Client: A lone phenylalanine sits among the arginines of this site on my target, an HTH hxlR-type domain-containing protein.

The target sequence is: MTLNAKNDKYGCPVCEKIAREEGLMNDVDDTPYCPVEKTLSLIGGKYKALILWRLMEGPMRFSQLARIVTGATPRTLTRQLRELEDDHLVHRHVYAEVPVRVEYSLTPQGESIYPILASMYRWGSGYLKAHGKKVGCAMKPPAGMETEEEDEAAAA

My starting minibinder is: SLTGPEISVMKAMLERQIARADARIAELRENPRPGSDEAIARTLQSEHEWFYQLDHLEDEEAAQ

Consultant: That is target F62, which meets H48 on the binder's second helix, the helix that forms the interface. All structures and binding effects here are computed predictions, not experimental findings.

Client: What does L44→I do?

Consultant: It is predicted to bind far more weakly. Leucine only grazes target F62 and P74, whereas isoleucine rests against F62 and S63. Those contacts don't explain the loss, though branching near the backbone may fit this helix poorly.

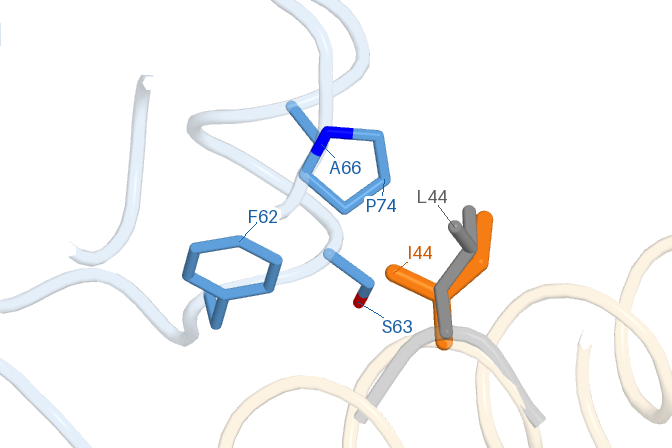
L44→I beside target F62, S63 and P74, with the old side chain gray, the new one orange and target residues blue. Here and below, any dashes link polar atoms that lie close in one sampled model; a bond that most other predictions lack is treated as absent in the text.

Client: And L44→Y + L54→K?

Consultant: The pair is predicted to destabilize the complex greatly. Tyrosine lies against target F62 and P74, but lysine puts a positive charge near target R75, which leucine merely brushed. Binder D55 loses its salt bridges to R75 and R79, and binder E58 its bridge to R75. Repulsion is plausible, though neither edit is isolated.

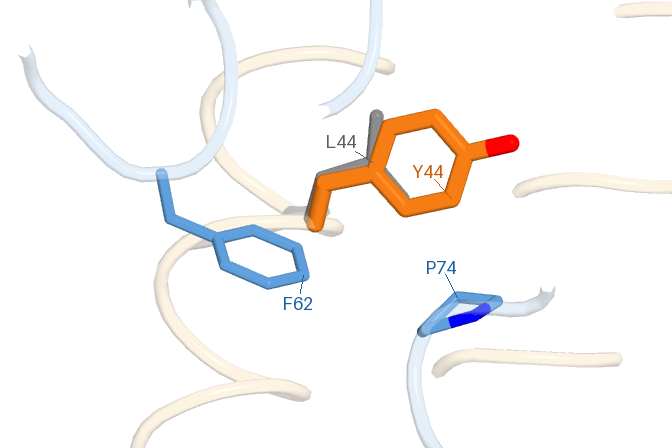
L44→Y with target F62 and P74.

Client: What about Y52→L + D55→E?

Consultant: This design is predicted to bind more weakly. Leucine touches target T78 and R82 but gives up tyrosine's hydrogen bond to E85 and its contact with R92. Glutamate bridges target R79 and R82 instead of R75 and R79, while binder Q45 loses its hold on target S63. Either edit could be responsible.

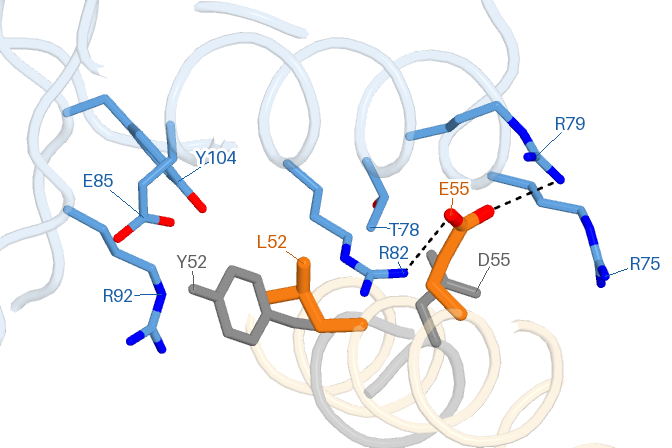
Y52→L + D55→E among target R75, R79, R82, E85 and R92.

Client: How does E49→L + F51→L fare?

Consultant: It is predicted to bind much more weakly, and in a different pose. Position 49 loses its salt bridge to target R92 and keeps no lasting contact. Position 51 leaves target P74, R75 and T78 for V102. Changing both attachment points together may let the helix shift.

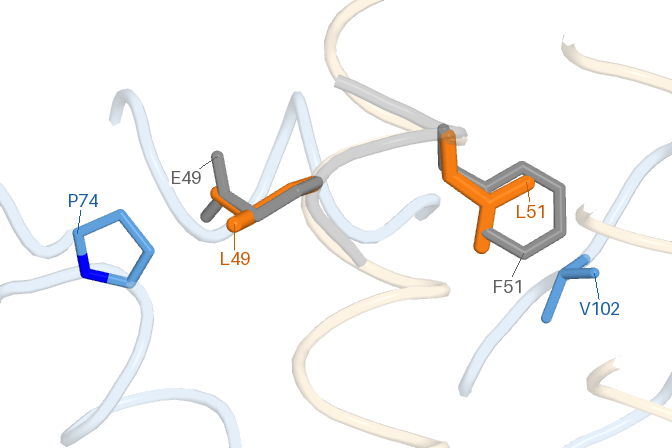
E49→L + F51→L near target P74 and V102, with the old binder overlaid on the new pose.

Client: And Q45→I + L54→I?

Consultant: These edits are predicted to destabilize the complex severely. No reliable arrangement emerges, so the new contacts are unknown. Isoleucine cannot reproduce glutamine's side-chain hydrogen bonds to target R61 and S63, a possible cause, while binder L54 only skimmed target R75. The starting design remains the incumbent.

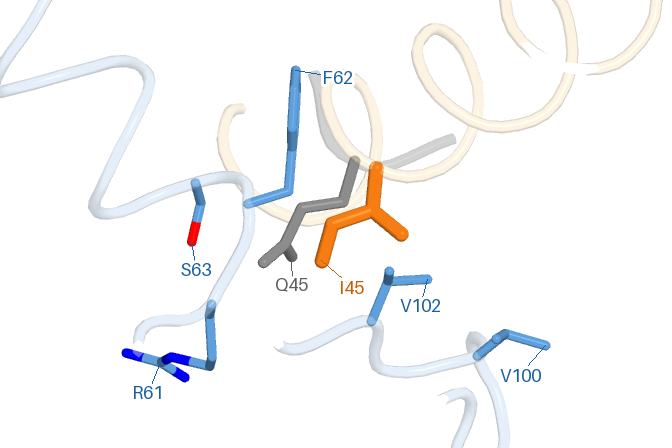
Q45→I with target R61, F62 and S63.

Client: What happens with Q45→D + F51→Y?

Consultant: The design is predicted to bind more tightly and becomes the incumbent. Aspartate turns the hydrogen bond with target R61 into a salt bridge and bonds to both the side chain and backbone of S63. Tyrosine keeps phenylalanine's place against target P74, R75 and T78. The negative charge looks well suited here, but the edits arrive together and both carry forward.

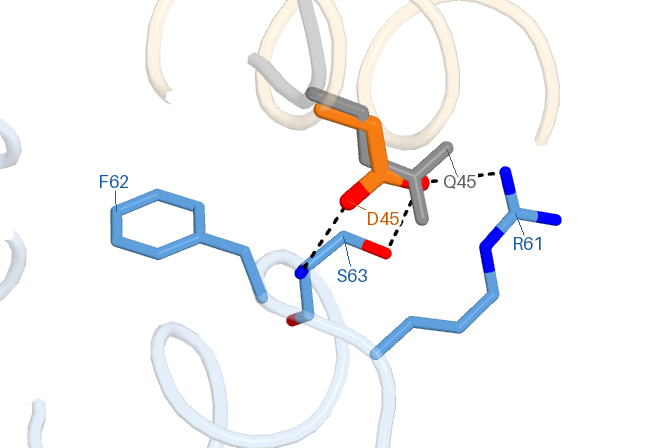
Q45→D beside target R61, F62 and S63.

Client: From there, R42→I + Y51→I?

Consultant: Predicted binding is about the same. Neither residue at 42 holds a target contact, and isoleucine at 51 covers the same target patch as tyrosine, suggesting the ring is dispensable.

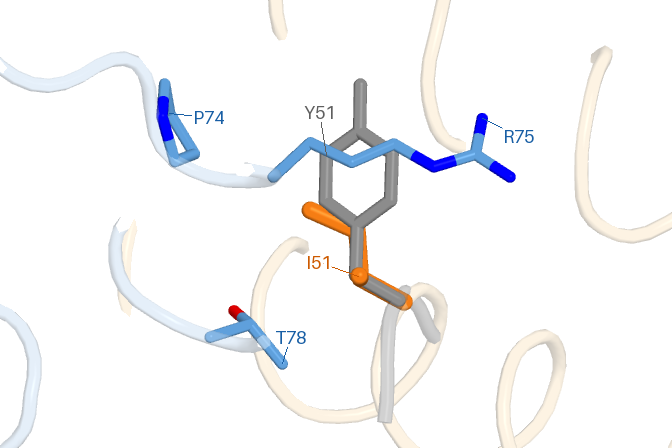
Y51→I against target P74, R75 and T78.

Client: What does D55→F do?

Consultant: It is predicted to stabilize the complex, and F55 joins the incumbent. Aspartate had a salt bridge to target R75 and contacts with R82; phenylalanine spreads across R75, T78, R79 and R82. Arginines offer hydrocarbon stems and flat charged groups that suit an aromatic ring. That packing probably outweighs the lost bridges from binder D55 and E58 to target R75.

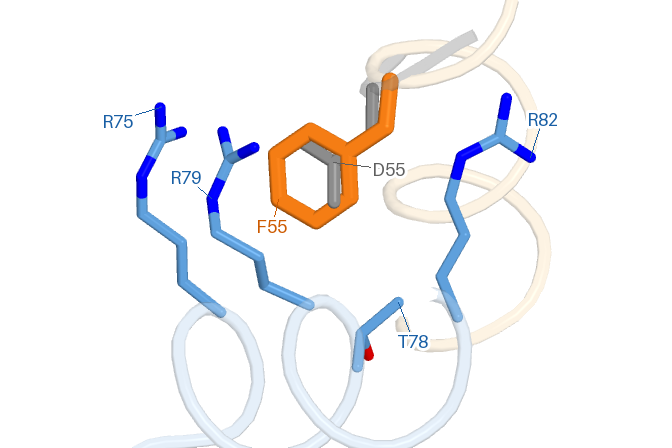
D55→F among target R75, T78, R79 and R82.

Client: And A41→D + Y51→I?

Consultant: Predicted stability hardly moves, so the incumbent stays. Alanine just reached target S63; aspartate leans on it and bridges to R67. Isoleucine keeps tyrosine's partners, while binder F55 loses contact with target R75. The added contacts bring no net benefit.

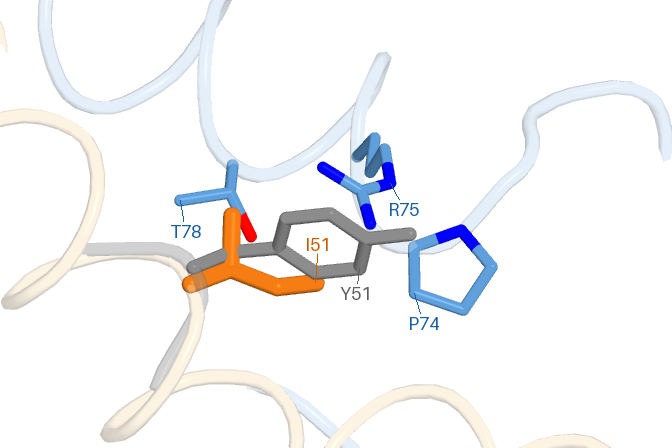
Y51→I beside target P74, R75 and T78.

Client: How about E49→L alone?

Consultant: It is predicted to bind about as tightly as the incumbent. Glutamate's bridge to target R92 and packing against V102 dwindle to glancing contacts. The bridge seems optional here, so its loss alone may not explain the earlier result with E49→L + F51→L.

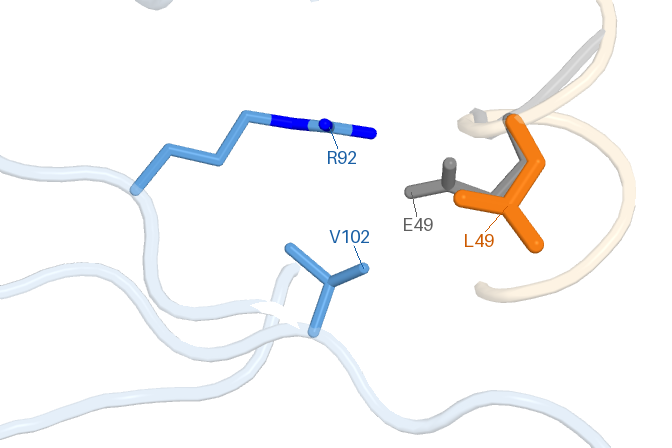
E49→L with target R92 and V102.

Client: And Y51→L?

Consultant: No real change in binding is predicted. Leucine sits against target P74, R75 and T78 as tyrosine does. In this incumbent, an aliphatic side chain apparently serves as well as a ring.

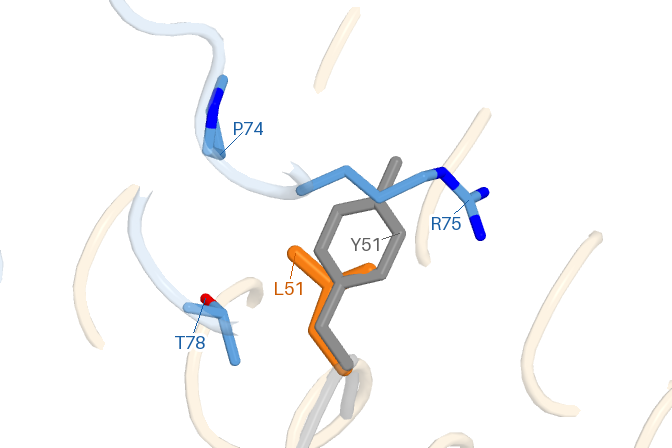
Y51→L against target P74, R75 and T78.

Client: What about A41→V?

Consultant: That edit is predicted to destabilize the complex. Alanine and valine both make only faint contact with target S63, so the contacts leave this unexplained.

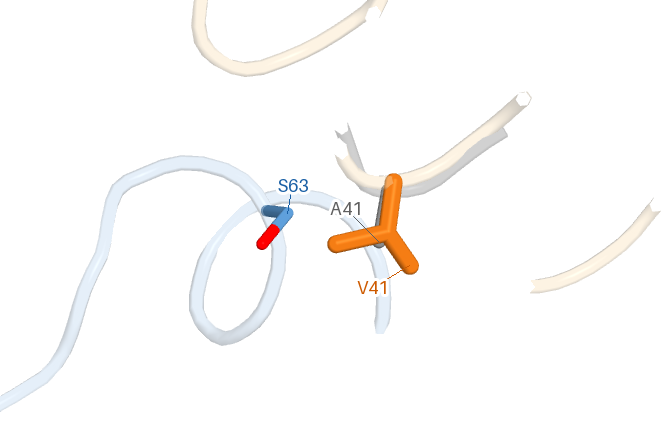
A41→V near target S63.

Client: How does D45→S fare?

Consultant: The design is predicted to bind more weakly. Serine loses the salt bridge to target R61 and both hydrogen bonds to S63, which it now scarcely reaches. It probably lacks both the length and the charge this spot favors.

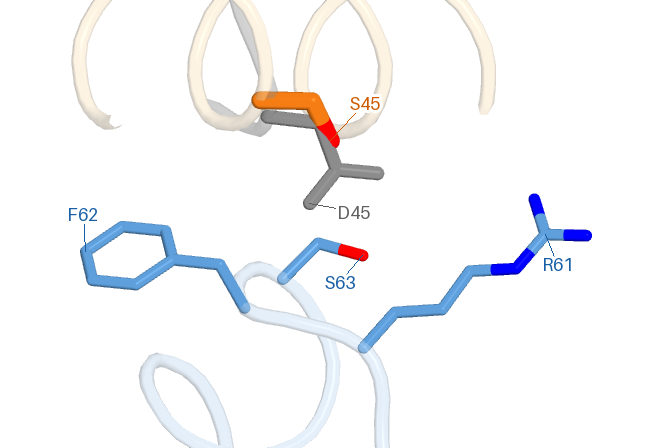
D45→S with target R61, F62 and S63.

Client: And Y51→I by itself?

Consultant: Predicted binding is essentially unchanged. Contacts with target P74, R75 and T78 persist, while binder Y52 trades packing on target R82 for T78. This supports reading position 51 as a hydrophobic contact with a loose shape requirement.

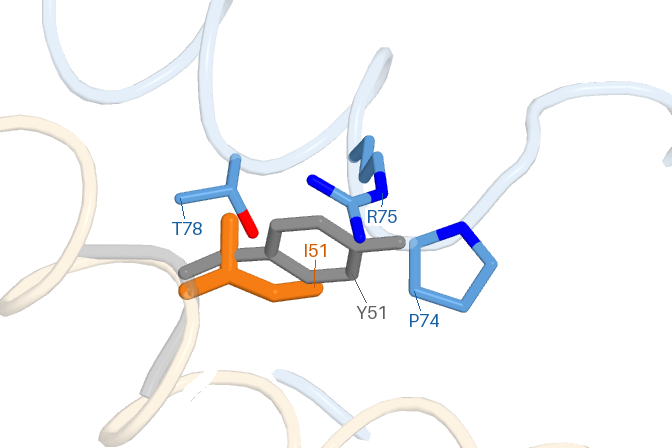
Y51→I with target P74, R75 and T78.

Client: What does D45→E do?

Consultant: The complex is predicted to be about equally stable. Glutamate preserves the bridge to target R61 and both bonds to S63, and adds packing on R61 and F62. Set beside serine, it suggests that the carboxylate matters and either length works. The incumbent keeps D45.

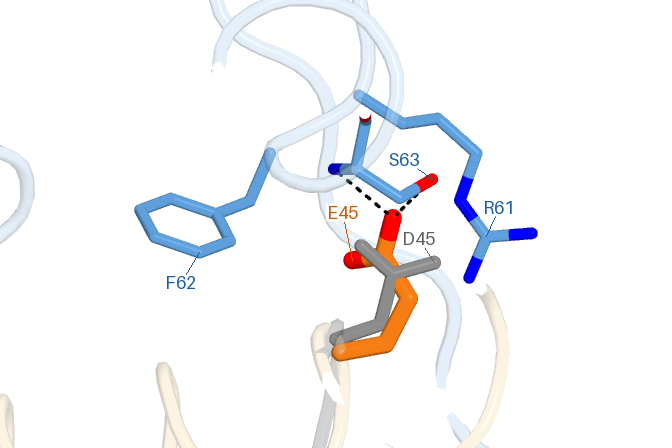
D45→E beside target R61, F62 and S63.

Client: And H48→F + F55→V?

Consultant: Together they are predicted to destabilize the complex sharply. Phenylalanine keeps histidine's packing against target F62, T78 and Y104 but cannot make its hydrogen bonds to T78 and Y104. Valine reaches target R79 and R82, losing R75 and T78. Both losses could matter, and their shares can't be separated.

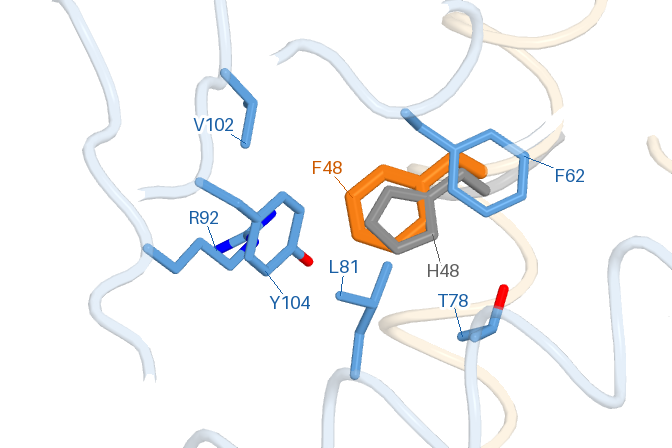
H48→F among target F62, T78 and Y104.

Client: What about A41→N + H56→D?

Consultant: Predicted binding stays level with the incumbent, so neither edit is kept. Asparagine settles closer to target S63 than alanine and hydrogen-bonds to R67. Aspartate bridges to target R82, which histidine only grazed. Such peripheral polar contacts may gain little over contact with water.

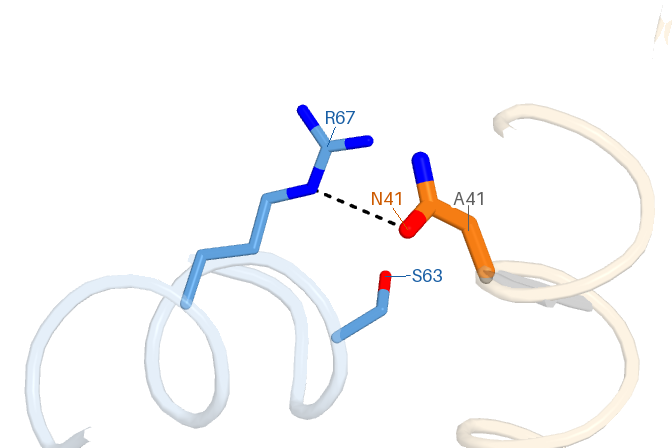
A41→N near target S63 and R67.

Client: Which design comes out best?

Consultant: The one carrying Q45→D + F51→Y + D55→F. It is predicted to bind far more tightly than the start, with a confidently modelled interface.

Its sequence is: SLTGPEISVMKAMLERQIARADARIAELRENPRPGSDEAIARTLDSEHEWYYQLFHLEDEEAAQ

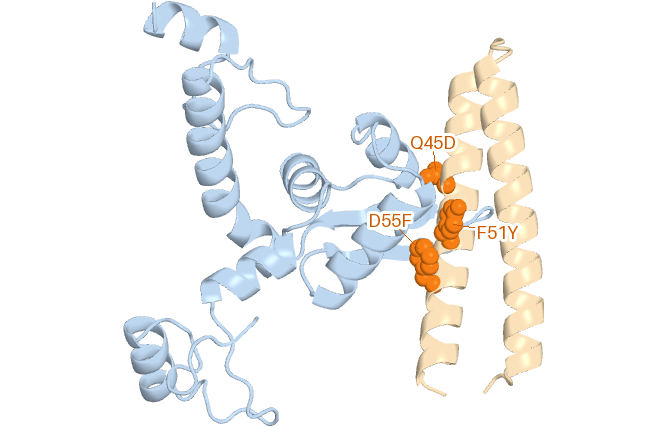
The whole final complex, with the target pale blue, the binder pale orange and side chains that differ from the start as orange spheres.

Client: So what does this target want from a binder?

Consultant: The predictions favor a helix with aspartate or glutamate at 45, facing target R61 and S63, and phenylalanine at 55, lying across target R75, T78, R79 and R82. At binder position 51, tyrosine, leucine and isoleucine serve about equally.

They also favor keeping binder L44 beside target F62, binder H48 bonded to target T78 and Y104, and binder Y52 bonded to target E85, though the evidence for the last two comes from paired edits. Salt bridges from binder positions 41, 49 and 56 appear optional.

On the binder, the predictions argue against isoleucine at 44, valine at 41, serine at 45 and, less certainly, a positive charge at 54 near target R75.